Client: Here is a nanobody design against a HEAT repeat domain-containing protein. How does it sit?

Target: MHTPADHLELARTENDGRVLHRLVRSPYPFVWQALAANPHTPPAALLELSAARDSAWNDNRLLRLLAEHPRADRTVLRAVLDATAAVLAEGERPYAAVLALAGREELEAGEVERLGTLRGASARLRGLLARRLDSRAPDRA

Starting nanobody: QVQLQESGGGLVQAGGSLRLSCAASGSTFGIEYMGWYRQAPGKQREFVAISAGRRIDYAGSVKGRFTISRDNAKNTVYLQMNSLEPEDTAVYYCNVIQDIREYWGQGTQVTVSA

A model of the two together, with the target as the first chain:
């Protein structure tokens, strides 16, 4: 059975990384988001998801989920950073993703701070970002 | 929680038309995905149509005859069903996805007589 509901159910509940990885091919943003929320989704699938695009709303949600994912390694997080920067540069406002990235100590503070210089970043975002980056501590992992 | 209220089912002769509605209420923030499934007695639930962001998809068996549409201000999805055939007879279910959670309506019966 290959209904959109079947794909969503698999993406939410499946533990097998190979099955989860194949679901990246689904055309539905809600499947991508369920994969990004599933703790078993492998880093290779997360990396592919970082390039998935639909709309500002869905893209911003997906990027946040990827930035928060427990299995997102440095490679994935850098891809999410780059995707978030591209969205900001277009004038969109993926602020949840920006702030989630700021909490990831795998990324250098300067790399994340640079997001605040892009077209979509408001003075309010820059302030929130600065506060989040200032709160990072060496024993916070 | 999201509550779904379906309406518009009934009995119709082959070749006729019906329009189904499903209104979502409650905690409706972030509903991007609304759709329709159907289930005939003794058969598995079958996908009919979905409005998912900018994407609209139909099952092959209904393409060209059914049209899904939305009124986002009312959080309501519609299914316009034309050229109905007896094999379209089923309970039709509204499906809503919010933050990867699914909500299902109670179903509305559509019966198409020969």
């Amino acid at each position: 059975m290959h209904t959109p509901a079947d794909h969503l159910e698999l993406a939410r509940t499946e533990n097998d990384g190979r099955v989860l990885h194949r679901l990246v091919r689904s055309p539905y943003p809600f499947v991508w988001q369920a994969l990004a929320a599933n703790p078993h989704t492998p880093p290779a699938a997360l990396l592919e998801l970082s390039a998935a695009r639909d709309s500002a709303w869905n893209d911003n949600r997906l990027l946040r989920l990827l930035a928060e994912h427990p299995r997102a390694d440095r490679t994935v997080l850098r891809a999410v950073l780059d995707a978030t920067a591209a969205v900001l540069a277009e004038g969109e406002r993926p602020y949840a993703a920006v702030l989630a990235l700021a909490g990831r100590e795998e990324l250098e503070a300067g790399e994340v701070e640079r997001l605040g210089t892009l077209r979509g970043a408001s003075a309010r975002l820059r302030g929130l970002l600065a506060r989040r980056l200032d709160s990072r501590a060496p024993d916070r992992a | 929680q999201v509550q779904l209220q379906e309406s518009g089912g009934g009995l119709v002769q082959a070749g006729g038309s019906l329009r189904l509605s499903c209104a979502a209420s409650g905690s409706t923030f972030g509903i991007e995905y609304m759709g329709w499934y159907r289930q005939a007695p003794g058969k598995q639930r079958e996908f009919v149509a979905i409005s998912a962001g900018r994407r609209i998809d139909y099952a092959g068996s209904v393409k060209g005859r059914f049209t899904i549409s939305r009124d986002n201000a009312k959080n309501t999805v519609y299914l316009q069903m034309n050229s109905l055939e007896p094999e379209d007879t089923a309970v039709y279910y509204c499906n809503v996805i919010q933050d990867i959670r699914e909500y299902w309506g109670q179903g509305t019966q559509v019966t198409v007589s020969a």

Consultant: The structures and all binding effects are computed by a predictive model, not measured. Numbering is sequential along each chain, not by antibody convention.

The binder's CDR1 meets target Phe30, Trp57 and Asn58, while CDR2 lies along the loop carrying target Pro27 and Tyr28. CDR3 reaches helical target residues including Leu8, Arg12 and Arg61, and the framework covers the target's N-terminal end. This design is our baseline until a mutant improves on it.

Client: Take binder substitutions G30W and R55Y. Gly30 in CDR1 has no stable contact; Arg55 in CDR2 rests against target Pro27 and Tyr28.

Consultant: Predicted affinity is much lower. The mutant cannot be placed reliably, so contacts offer no explanation.

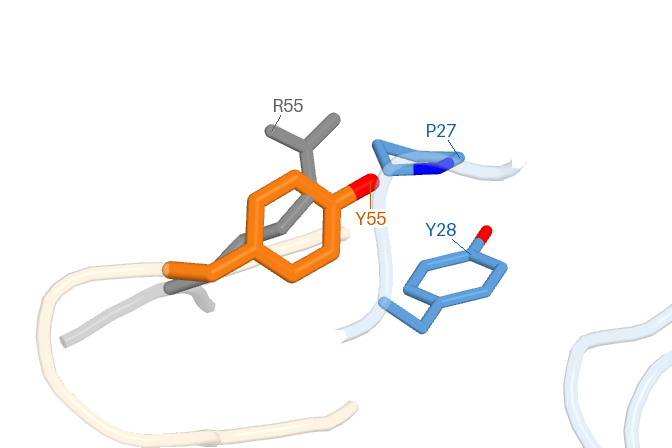
R55Y beside target Pro27 and Tyr28, with the old side chain gray, the new one orange and target residues blue. In every panel, a dashed line is a polar contact in that particular model; the description keeps to bonds found in a majority of the models.

Client: And D57W with D99G? Asp57 in CDR2 hydrogen-bonds to target Tyr28; Asp99 in CDR3 forms a salt bridge with target Arg61.

Consultant: The pair is predicted to be severely damaging. The binding position is uncertain, though losing either polar anchor could contribute.

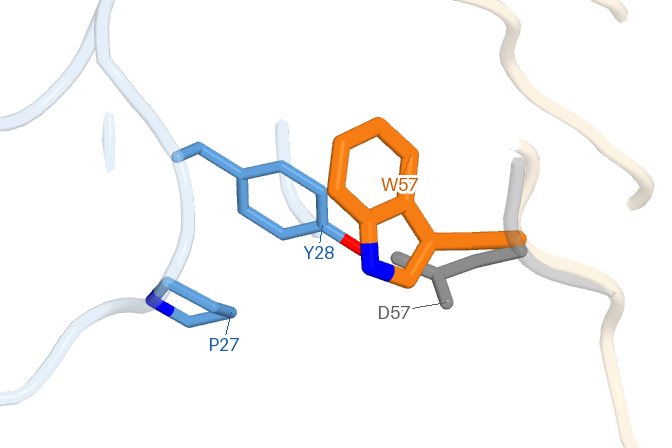
D57W, overlaid on the baseline's pose, with target Pro27 and Tyr28.

Client: What about E32M? Glu32 in CDR1 lies against target Trp57.

Consultant: It is predicted to be neutral, so the baseline stays. Methionine also leans on Trp57, suggesting that this contact needs no charge.

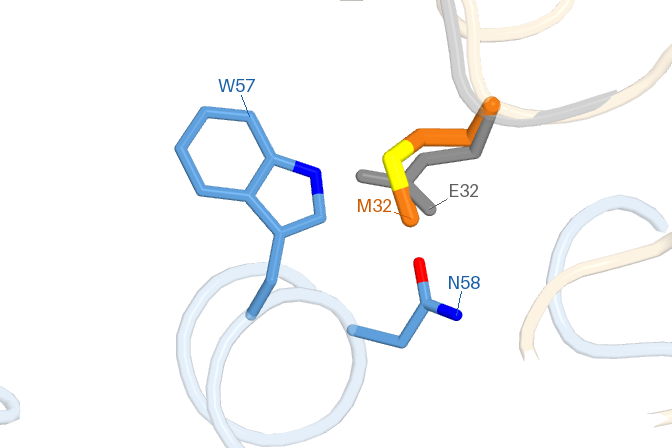
E32M with target Trp57 and Asn58.

Client: Consider Y33V with A52M. Tyr33 in CDR1 touches target Phe30 and hydrogen-bonds to target Asn58; Ala52 in CDR2 touches target Tyr28.

Consultant: The predicted effect is positive, and both substitutions enter the baseline. Val33 keeps the Phe30 contact without the hydrogen bond, and Met52 spans target Tyr28 and Phe30. Binder Arg55 now bonds to the backbone of target Pro27 and pairs with target Asp54. Better coverage of the aromatic patch may help, but neither substitution can be credited separately.

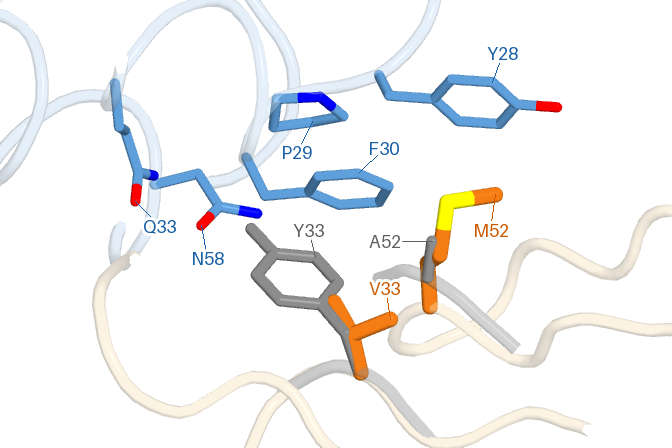
Y33V and A52M with target Tyr28, Pro29, Phe30, Gln33 and Asn58.

Client: What does V33F do, given that valine's contact with target Phe30?

Consultant: Predicted affinity is higher, and Phe33 is carried forward. The ring covers target Pro29 as well as Phe30, although binder Met52 loses touch with the latter. A broad, flat side chain probably suits this nonpolar surface better than valine.

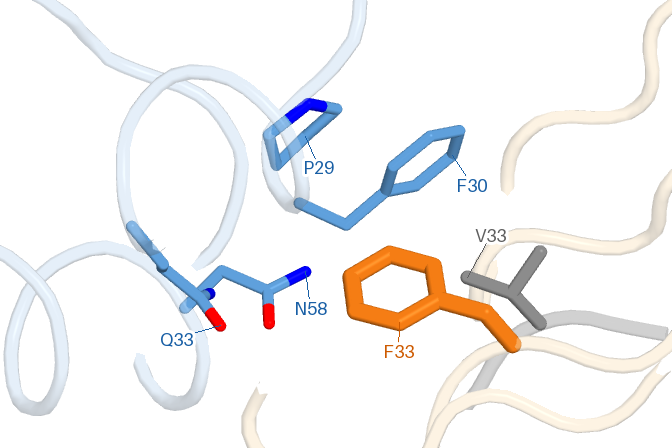
V33F with target Pro29, Phe30, Gln33 and Asn58.

Client: How about R55S with D99F? Binder Arg55 engages target Pro27 and Asp54, and binder Asp99 pairs with target Arg61.

Consultant: That is expected to hurt. Ser55 only grazes target Asp54, while Phe99 lies against target Arg61 without complementing its charge. Either lost salt bridge could be responsible.

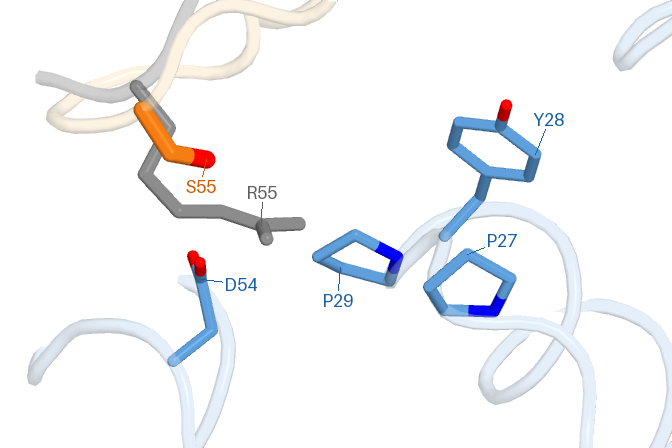
R55S with target Pro27, Tyr28, Pro29 and Asp54.

Client: And I97T with D99G? Ile97 in CDR3 contacts target Leu8 and Phe30, while binder Asp99 holds target Arg61.

Consultant: The predicted effect is strongly negative. Thr97 retains Phe30 but lets go of Leu8, and Gly99 hardly reaches the target. CDR3 probably suffers from reduced nonpolar contact, the missing charge, or both.

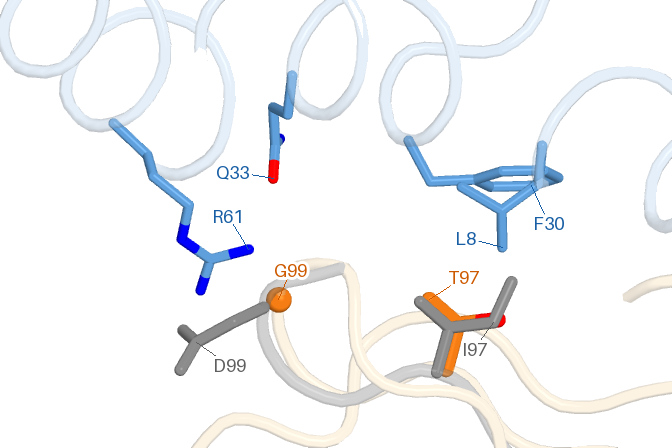
I97T and D99G with target Leu8, Phe30, Gln33 and Arg61.

Client: Take F33A with M52P. Binder Phe33 covers target Pro29 and Phe30; binder Met52 touches target Tyr28.

Consultant: Predicted affinity is far lower. Ala33 reaches only Phe30, while Pro52 contacts Tyr28 and Phe30. Binder Glu32 shifts from target Trp57 to Phe30 and Arg61, and binder Arg55 loses its salt bridge. Removing the ring may leave a gap, and proline may strain CDR2.

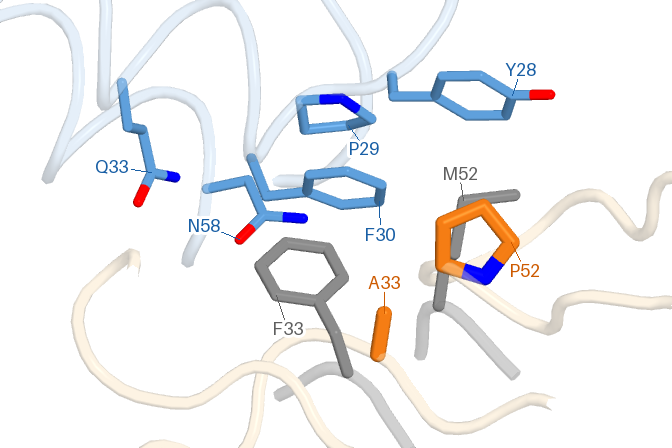
M52P and F33A with target Tyr28, Pro29, Phe30, Gln33 and Asn58.

Client: What of G30A with M52A? Binder Gly30 brushes target Trp57, and binder Met52 rests on target Tyr28.

Consultant: This mutant is predicted to be beneficial and becomes the baseline. Ala30 has no lasting contact, and Ala52 touches target Phe30. Binder Phe33 extends to target Gln33 and Asn58, and binder Glu32 hydrogen-bonds to that asparagine, although binder Arg55 gives up its hydrogen bond and salt bridge. Less bulk at 52 may let the ring settle, or alanine at 30 may steady CDR1.

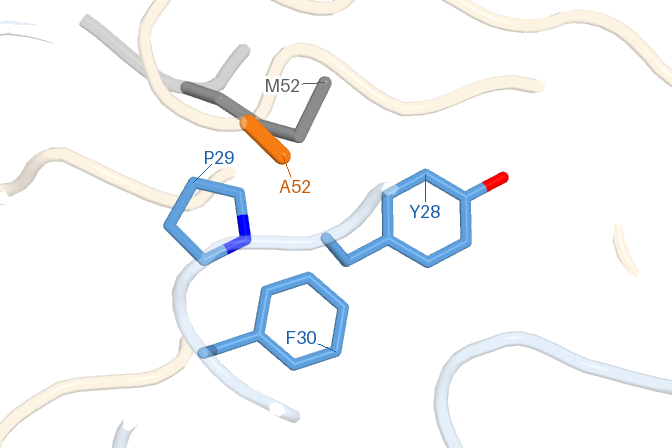
M52A with target Tyr28, Pro29 and Phe30.

Client: Consider F29L with D99T. Phe29 in CDR1 lies against target Trp57, and binder Asp99 still pairs with target Arg61.

Consultant: They are predicted to be deleterious. Leu29 makes no consistent contact, Thr99 only skims the target, and binder Glu32 loses its hydrogen bond. The missing aromatic contact and salt bridge are both plausible causes.

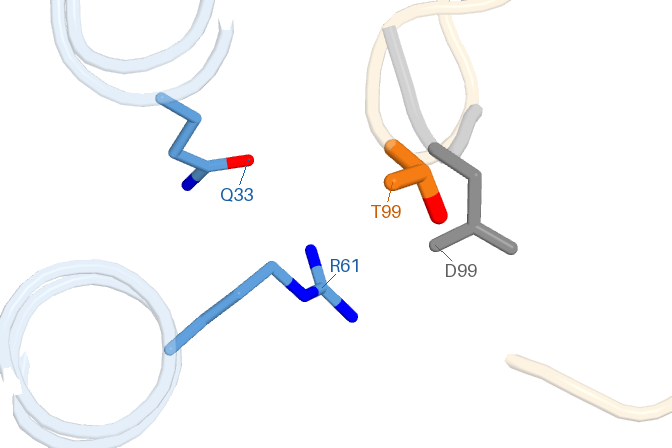
D99T with target Gln33 and Arg61.

Client: And G53R? Gly53 in CDR2 lightly touches target Asp54 and Asn58.

Consultant: It is expected to hurt considerably. Arginine merely brushes target Ser55 and forms no salt bridge with Asp54. Binder Phe33 loses target Gln33 and Asn58, and binder Ala52 loses target Phe30. The loop may need glycine's small size or backbone freedom.

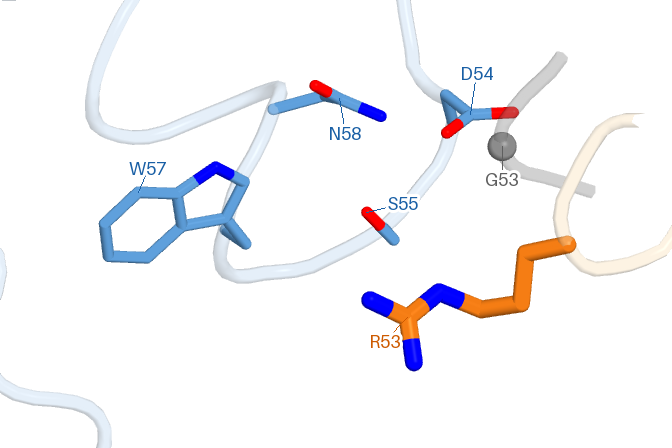
G53R with target Asp54, Ser55, Trp57 and Asn58.

Client: How does F33I fare? The binder's ring spans target Pro29, Phe30, Gln33 and Asn58.

Consultant: The predicted effect is large and negative. Isoleucine keeps only Phe30, and hydrogen bonds from binder Glu32 and the backbone of binder Arg54 disappear. Hydrophobicity alone seems insufficient to replace the ring's reach and shape.

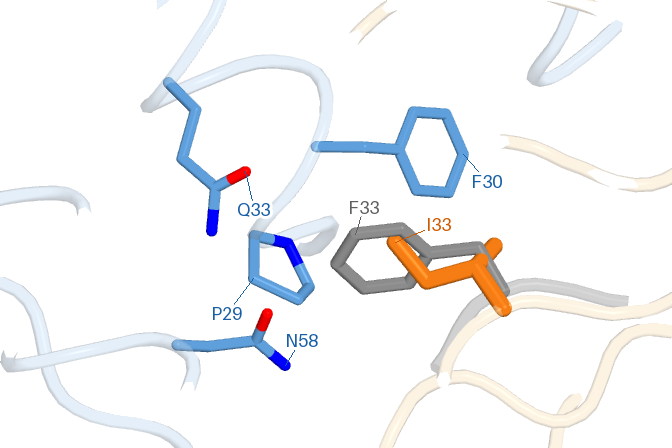
F33I with target Pro29, Phe30, Gln33 and Asn58.

Client: What about R55L? In this baseline, binder Arg55 rests against target Pro27 and Tyr28.

Consultant: It is predicted to be tolerated, with no gain to carry forward. Leucine keeps those contacts, so in this setting arginine probably contributes mainly through its hydrocarbon stem.

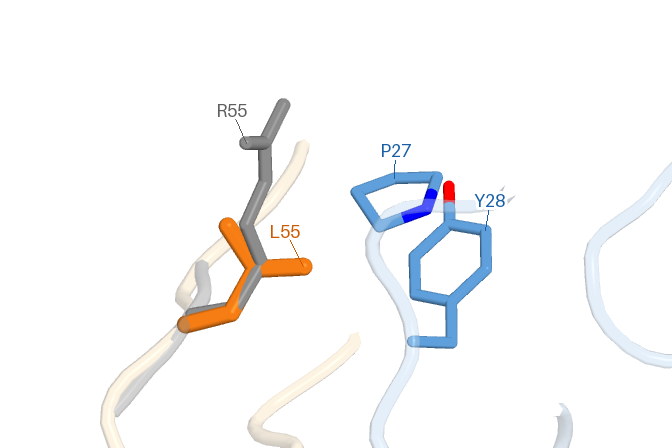
R55L with target Pro27 and Tyr28.

Client: And I97L, where the binder touches target Leu8 and Phe30?

Consultant: Predicted affinity is lower. Leucine touches the same residues, but hydrogen bonds vanish between binder Ile100's backbone and target Arg12, and between binder Glu32 and target Asn58. Different branching may nudge the loops out of position.

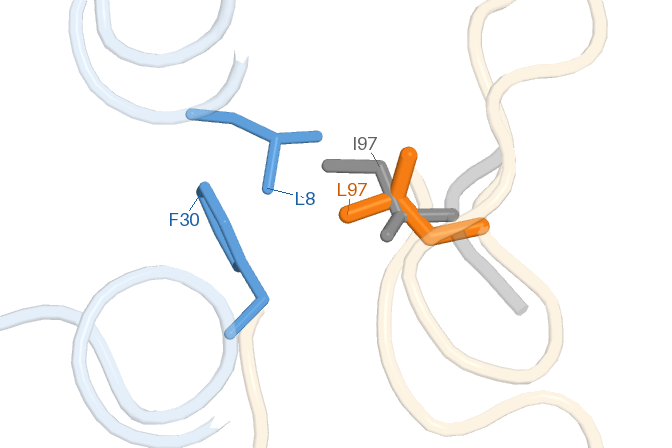
I97L with target Leu8 and Phe30.

Client: Take F29M with D99Y, replacing the binder's contact residue for target Trp57 and its charged partner for target Arg61.

Consultant: The combination is predicted to be damaging. Met29 retains Trp57, and Tyr99 lies against target Arg61 and Leu65. The salt bridge goes, as do the hydrogen bonds from binder Glu32 and Ile100. Added packing apparently fails to compensate, though either substitution may be responsible.

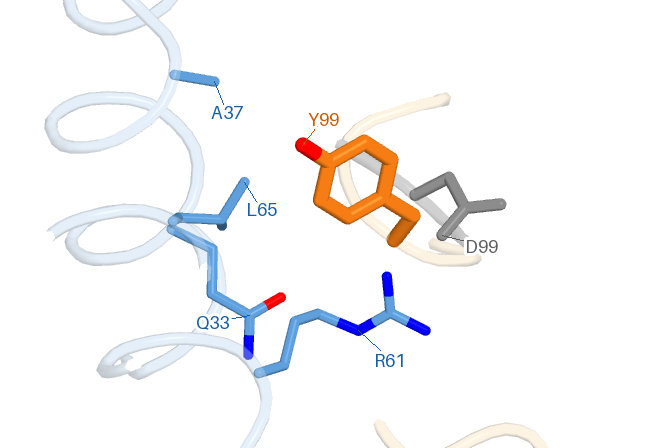
D99Y with target Gln33, Ala37, Arg61 and Leu65.

Client: What about I100A with E102S in CDR3? Ile100 contacts target Arg12, Gln33 and Ala34, with a backbone hydrogen bond to Arg12. Glu102 touches target Ala5 and Leu8, close to the like-charged target Glu9.

Consultant: Predicted affinity is essentially unchanged, so the baseline stands. Ala100 keeps only Ala34, and Ser102 scarcely meets Leu8. Those contacts may matter little, or relief of charge repulsion may offset their loss.

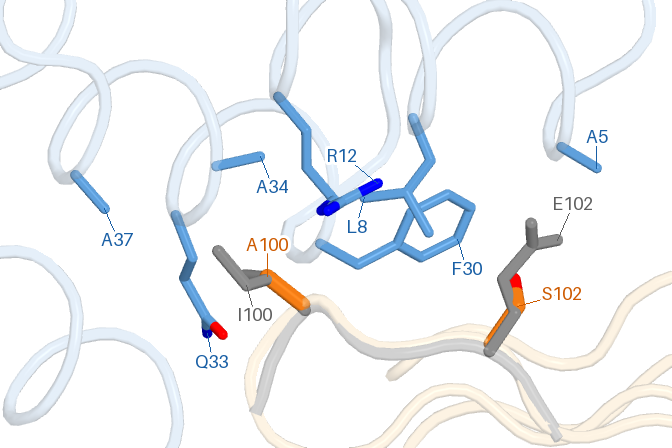
I100A and E102S with target Ala5, Leu8, Arg12, Phe30, Gln33, Ala34 and Ala37.

Client: Which design comes out best?

Consultant: The baseline reached with G30A and M52A. Position 52 has returned to alanine, so it differs from the start only by G30A and Y33F. Its predicted affinity is much higher, and its interface is modelled with confidence.

Final nanobody: QVQLQESGGGLVQAGGSLRLSCAASGSTFAIEFMGWYRQAPGKQREFVAISAGRRIDYAGSVKGRFTISRDNAKNTVYLQMNSLEPEDTAVYYCNVIQDIREYWGQGTQVTVSA

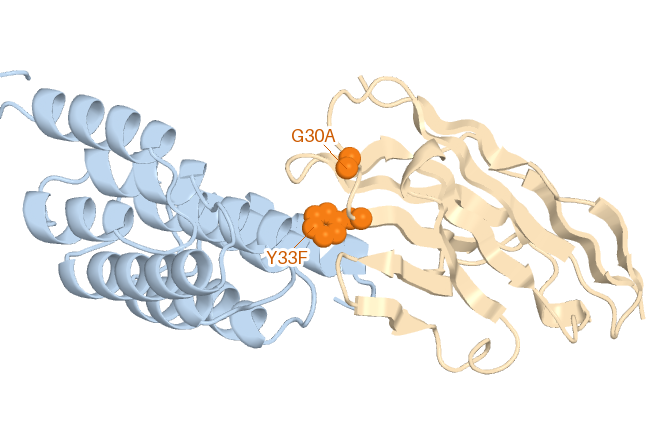
The final complex, with the target pale blue, the binder pale orange and side chains that differ from the start as orange spheres.

Client: What does this target want from a binder?

Consultant: The predictions favor close nonpolar packing around target Phe30: phenylalanine at binder position 33, isoleucine at 97 and, in the best design, alanine at 52 along with alanine at 30. They also favor Asp99 opposite target Arg61, although it was only ever replaced alongside another substitution. The same caution applies to binder Phe29 against target Trp57 and binder Asp57 against target Tyr28.

There appears to be latitude for methionine at binder position 32, leucine at 55, and smaller residues at 100 and 102 together. The predictions argue against swapping the ring at 33 for an aliphatic side chain, putting arginine in place of Gly53, or changing even the branching of Ile97.